Antibody design against the Weissella addiction module toxin RelE

The antibody covers a surface of RelE made largely of loops, flanked by short stretches of strand and the C-terminal helix. This surface mixes acidic side chains, hydrophobic patches and exposed backbone.

Target sequence: MTNSGLAWLKEAVSDYKKLDGSQKVQVDKGLEKIKNDPYNAGKPLAGNLITLREIKMKRLGLRIIFMPTDEGPIVAEIIVIGKRSDDLAFKQAARRINF

Starting antibody Fv: VH: EVQLVESGGGLVQPGGSLRLSCAASGFTRGISNAHWVRQAPGKGLEWVAGIFRSAGKSYYADSVKGRFTISADTSKNTAYLQMNSLRAEDTAVYYCARLPARGGNYLAYWGQGTLVTVSS VL: DIQMTQSPSSLSASVGDRVTITCRASQFVDSYFLAWYQQKPGKAPKLLIYGASNLQSGVPSRFSGSGSGTDFTLTISSLQPEDFATYYCQQSYYLPWTFGQGTKVEIK

The predicted pose of the binder on its target:
């Protein structure tokens, strides 16, 4: 998984590998938005996830949760790729950034 | 190696103003977050301000809201705390701090602090 | 605001003693957002524990953390001379972030 400008949590790599081909195509489009402009891609999360942002893919029922960072050449870190069930992806994100 | 260096502290009269600076080195470019934590003489730690670039927002403790403004200059890798309408109870050592570049909401990096004394 | 209350405010102990410091939150704090810091006189605080129980890099294994909900504990299993300091818990679950009042650990 070569992705110039992005870092990946191990669990997020696993999330990506579980996607089918059509899901990967759409997720890849989201990842390109993140690489190009991480601080404006998607929408910010709130509360205890204040450092994170999300891109929602409504038609797929998926979301990408990521952390913009200024650790060039890395501009963002991918935290979760998961279903849009609100509880699970956010709980996973909280655990993954603090574990 | 990551280093944070505060400057701009000093003696000021009540009602006065100061601007603190926090210069960073060892981070890459930009400022994803910055925080100010103060400690009055002989007292504990108080988080007073934070700026979160991801959210595009700044937050303040009630004790300083409306008087202090946190900001960042990404091109200089420097965060600032503008302190206005200073009071005696603002007398403290002011630390700047940052979260890890990758990780959670814990203050992993700290400067050495700069003393602000507010006294007639 | 979430208020963090530490107990005790201070304690005296001998080298080799087991030291336990508690931190109580005024409301629920998810343990992933609870941290402990050590501060020596004239120095900046230093992160010891994050996520309630994870040791920061370079922190000796005699330090451990536990707890959930509103009750959290820092333990030093065998106190060393360099551990005489003030310890703070801190929550980052809700803004404003808040610290406990501190616990000063002194030599007996």

All structures and outcomes here come from computational prediction, and real binding may differ. Numbering runs sequentially along each chain, with antibody residues marked VH or VL. Each mutant is built on and compared with the template, the best design so far.

1. Problem: VH R29 in CDR-H1 shares a backbone hydrogen bond with target D70, and VH A55 in CDR-H2 rests against target I50. What does VH R29L/A55T do? Solution: Predicted binding is greatly reduced. Both new residues only graze the target, and the VH R102 salt bridge to target E71 disappears. Losing a positive charge beside an acidic loop may hurt, as may crowding near I50, but the two changes cannot be separated.

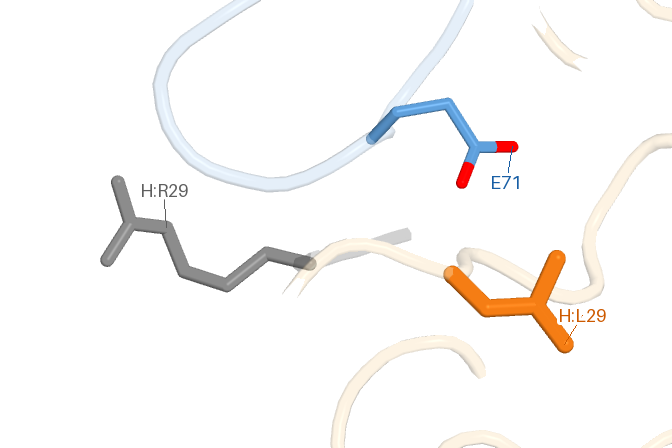
VH R29L near target E71, with the old binder overlaid on the new pose, the old side chain gray, the new one orange and the target blue. The close-ups each come from a single predicted structure, whose polar contacts are dashed; a bond that most other predictions lack is treated as absent in the text.

2. Problem: VL Y32 in CDR-L1 lies against target R95 and N98. How does VL Y32I compare? Solution: Predicted binding is essentially unchanged, so the template stays. Isoleucine touches target A94, and its backbone hydrogen-bonds to N98. The aromatic ring seems replaceable.

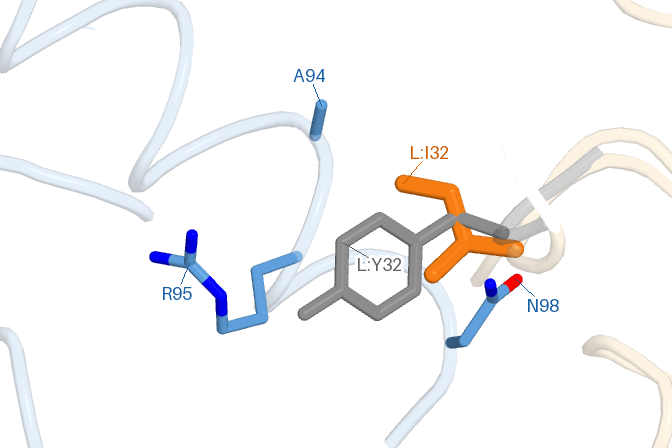
VL Y32I with target A94, R95 and N98.

3. Problem: VH A55 touches target I50, while VL N54 in CDR-L2 brushes target N98 and F99. What follows from VH A55I with VL N54L? Solution: The mutant underperforms badly in silico. Its position on the target is too uncertain to read contacts from. Branching at VH 55 may fit poorly, though the VL change could also be responsible.

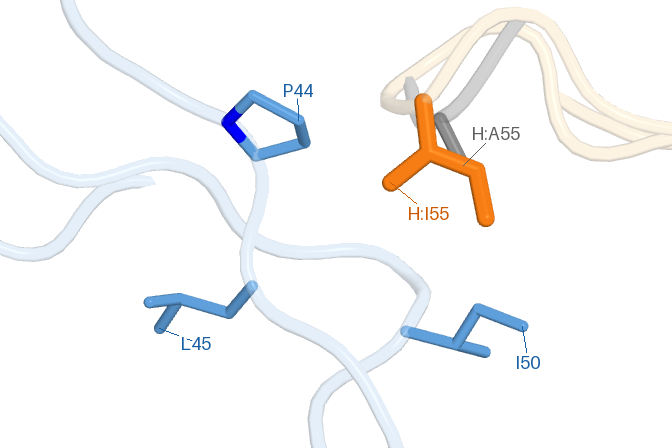
VH A55I with target P44, L45 and I50.

4. Problem: VH G104 in CDR-H3 pairs its backbone with that of target I97, and VL S92 in CDR-L3 grazes target N48. How does VH G104Y with VL S92Q fare? Solution: Predicted binding is sharply reduced. Tyrosine reaches target T51, L52, M67 and I97, while glutamine finds no lasting partner. The backbone bond to I97 goes, as does the bond from VH N105 to target N48, suggesting that the added bulk displaces CDR-H3.

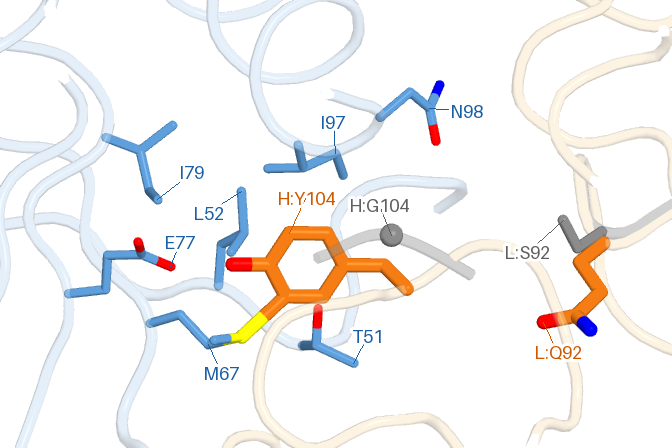
VH G104Y and VL S92Q with target T51, L52, M67, I97 and neighbors.

5. Problem: VH S54 in CDR-H2 touches target T51 and P68, bonding through its hydroxyl to the T51 backbone and through its own backbone to target R53. What is the effect of VH S54A? Solution: Predicted binding is improved, and this becomes the template. Alanine keeps everything except the hydroxyl bond. That bond may not have repaid the cost of stripping water from a polar group.

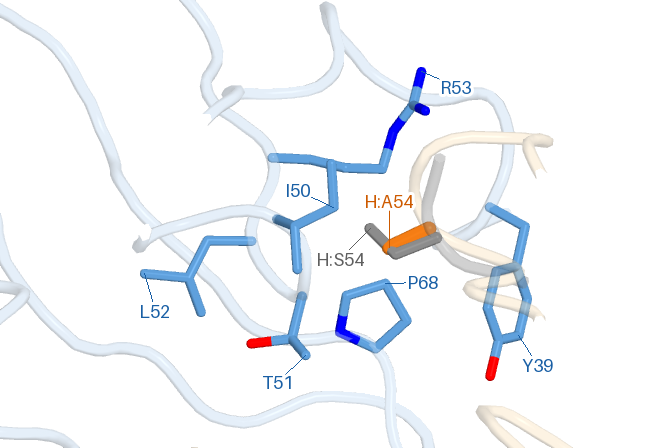
VH S54A with target T51, R53, P68 and neighbors.

6. Problem: The backbone of VH A101 in CDR-H3 hydrogen-bonds to target T69. What happens with VH A101R? Solution: The mutant roughly ties the template in silico and is set aside. Arginine only skims target M67, T69 and E71, forming no salt bridge despite the nearby acid.

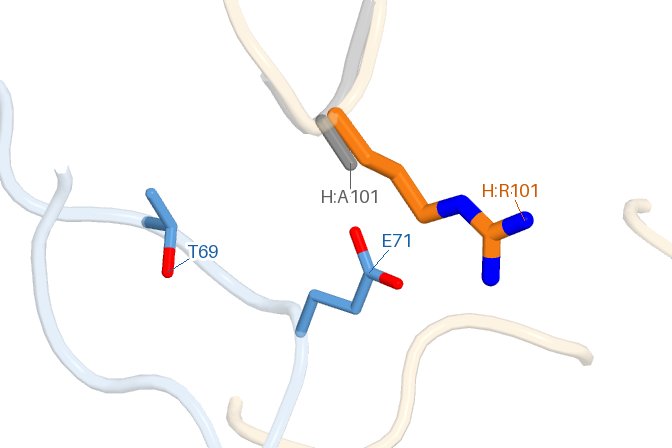
VH A101R with target T69 and E71.

7. Problem: VH A55 and Y59, both in CDR-H2, flank target I50. How does VH A55W/Y59F perform? Solution: It falls far below the template in silico. Tryptophan spreads across target P44, L45, A46 and I50, and phenylalanine still meets I50. The contacts do not explain the loss, although every mutant enlarging VH 55 has fared poorly, always with a second change.

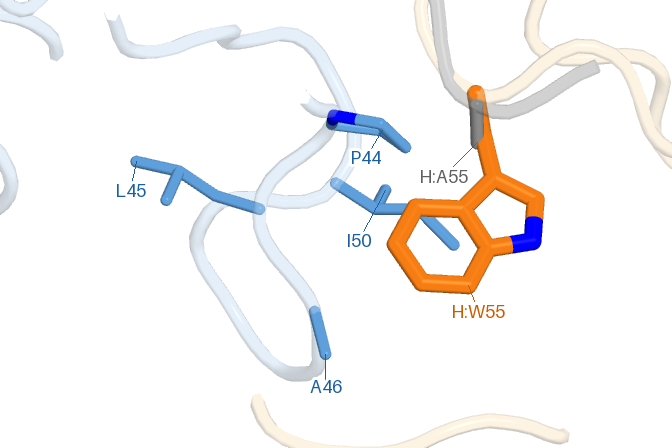
VH A55W with target P44, L45, A46 and I50.

8. Problem: VH A101 bonds through its backbone to target T69, and VL Y94 in CDR-L3 has no consistent target contact. What does VH A101R with VL Y94G do? Solution: The pair outperforms the template in silico, and both changes carry forward. Arginine lies against target E71, while glycine stays clear of the target. Since A101R alone was neutral, the glycine probably matters, perhaps by letting CDR-L3 relax.

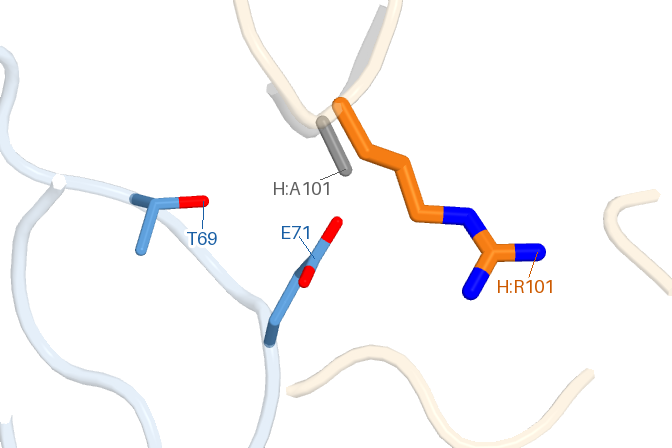
VH A101R with target T69 and E71.

9. Problem: VH R101 now touches target E71. What does the reversal VH R101A show? Solution: Predicted binding is about the same, and the template keeps arginine. Alanine also touches E71. The charge thus appears unnecessary, which points to VL Y94G as the source of the preceding gain.

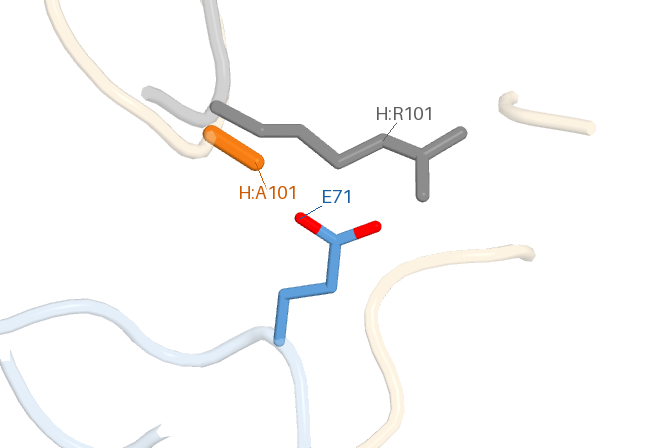
VH R101A with target E71.

10. Problem: VH A34 in CDR-H1 makes no persistent contact with the target. How does VH A34M compare? Solution: Predicted binding is strongly reduced. Methionine does not engage the target either, so contacts offer no explanation. The longer side chain may disturb the packing that supports the binding loops.

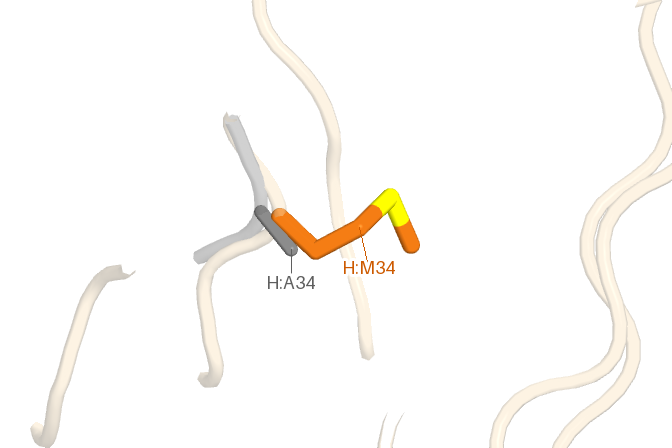
VH A34M, with no target residue close enough to draw.

11. Problem: VH G104 shares a backbone bond with target I97. What does VH G104Y do alone? Solution: It underperforms in silico. Tyrosine leans on I97, but the backbone bond is lost, along with that from VH N105 to target N98. Glycine probably permits a close approach that a ring obstructs.

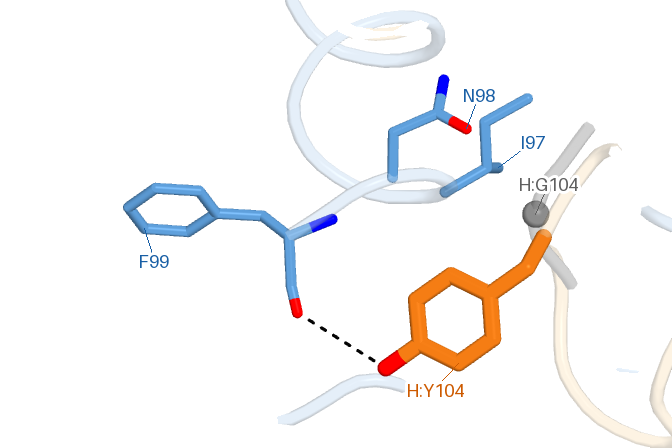
VH G104Y with target I97, N98 and F99.

12. Problem: VH A54 nestles among target T51, R53 and P68, and VH Y106 in CDR-H3 grazes target N98. What comes of VH A54V/Y106H? Solution: Predicted binding is much reduced. Valine keeps the old contacts and adds target L52, histidine still grazes N98, and VL N54 gains a bond to the N98 backbone. These contacts do not account for the drop. Valine may crowd its site, or histidine may support CDR-H3 less well.

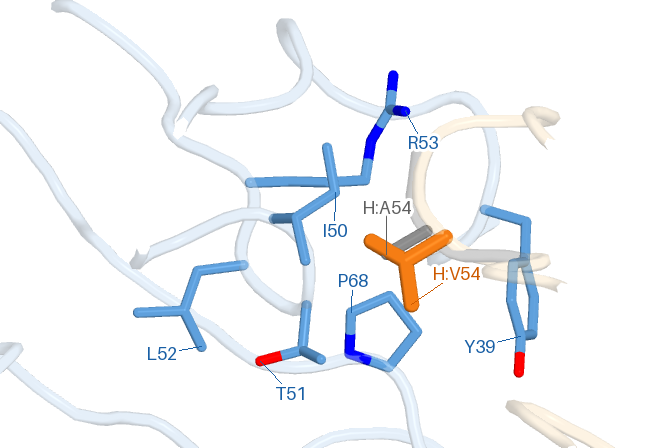
VH A54V with target T51, L52, R53, P68 and neighbors.

13. Problem: VL Y32 rests on target R95, and its backbone bonds to target N98. What is expected of VL Y32N? Solution: Predicted binding is improved, making this the template. Asparagine keeps the N98 bond and adds one to the target A94 backbone. VH N105 trades its N98 bond for one to target T51, while VL F33 and L95 reach target I97 and I50, respectively. A compact polar group seems to suit this helix end, offering a side-chain bond that isoleucine cannot.

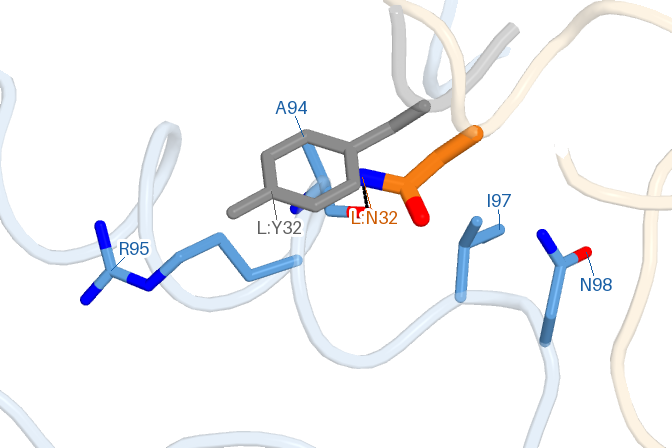
VL Y32N with target A94, R95, I97 and N98.

14. Problem: VH T28 in CDR-H1 hydrogen-bonds to the backbone of target D70 and G72, and VH R98 in CDR-H3 forms a salt bridge with D70. How does VH T28D/R98E fare? Solution: Predicted binding is largely unchanged, and the template stands. Yet aspartate only brushes the loop, glutamate has no stable partner, and bonds from VH S32 to D70 and VH R101 to target T69 vanish. The contacts leave this tolerance unexplained.

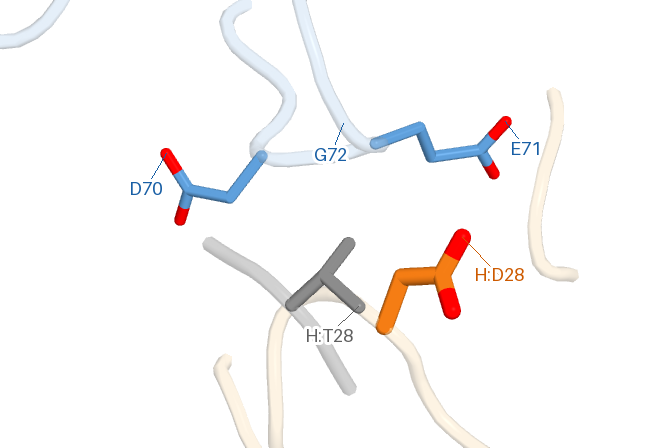
VH T28D with target D70, E71 and G72.

15. Problem: VH T28 bonds to target D70 and G72, and VL N32 to target A94 and N98. What does VH T28Q with VL N32Y do? Solution: The mutant underperforms in silico. Glutamine keeps the backbone pairing with D70 but loses threonine's side-chain bonds. Tyrosine covers target R95, N98 and F99, and the contacts gained with asparagine disappear. Undoing that earlier improvement probably contributes, though T28Q may too.

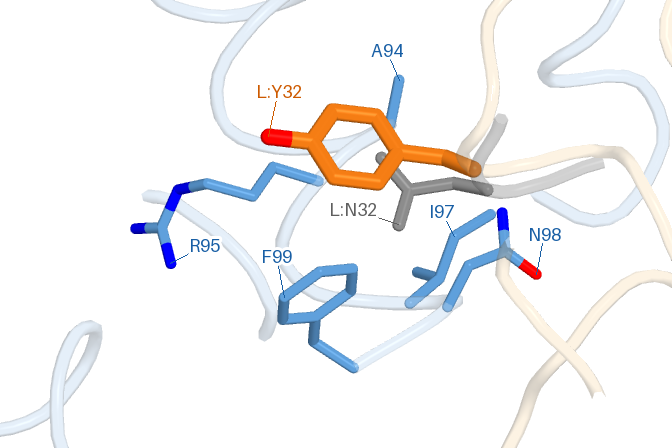
VL N32Y with target A94, R95, I97, N98 and F99.

The best design is mutant 13, carrying VH S54A/A101R and VL Y32N/Y94G. It far outperforms the starting antibody in silico, with a confidently modelled interface.

Final sequence: VH: EVQLVESGGGLVQPGGSLRLSCAASGFTRGISNAHWVRQAPGKGLEWVAGIFRAAGKSYYADSVKGRFTISADTSKNTAYLQMNSLRAEDTAVYYCARLPRRGGNYLAYWGQGTLVTVSS VL: DIQMTQSPSSLSASVGDRVTITCRASQFVDSNFLAWYQQKPGKAPKLLIYGASNLQSGVPSRFSGSGSGTDFTLTISSLQPEDFATYYCQQSYGLPWTFGQGTKVEIK

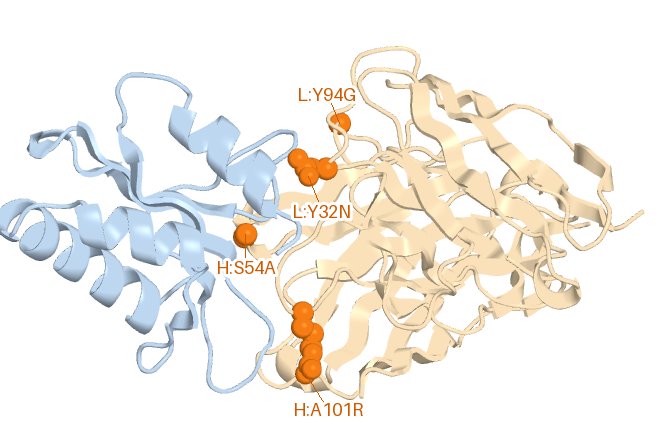
The final complex, with the target pale blue, the binder pale orange and changed side chains as orange spheres.

What does this target want? The predictions favor small residues where the loops approach closely: alanine at VH 54 against target T51 and P68, and glycine at VH 104 beside target I97. They also favor asparagine at VL 32, bonding to target A94, and probably glycine at VL 94, away from direct contact.

In the modelled interface, VH F52, A55 and Y59 and VL L95 give target I50 nonpolar cover, while VH N105 and VL F33 and Y93 hold target N48. VH T28, S32 and R98 engage target D70, although those bonds appear dispensable. VH R102 forms salt bridges with target E71 and E77, whereas VH 101 accepts alanine or arginine.

The predictions disfavor bulk at VH 34 and 104 and, less certainly because those changes came in pairs, at VH 54 and 55. Touching more of the target does not by itself improve predicted binding.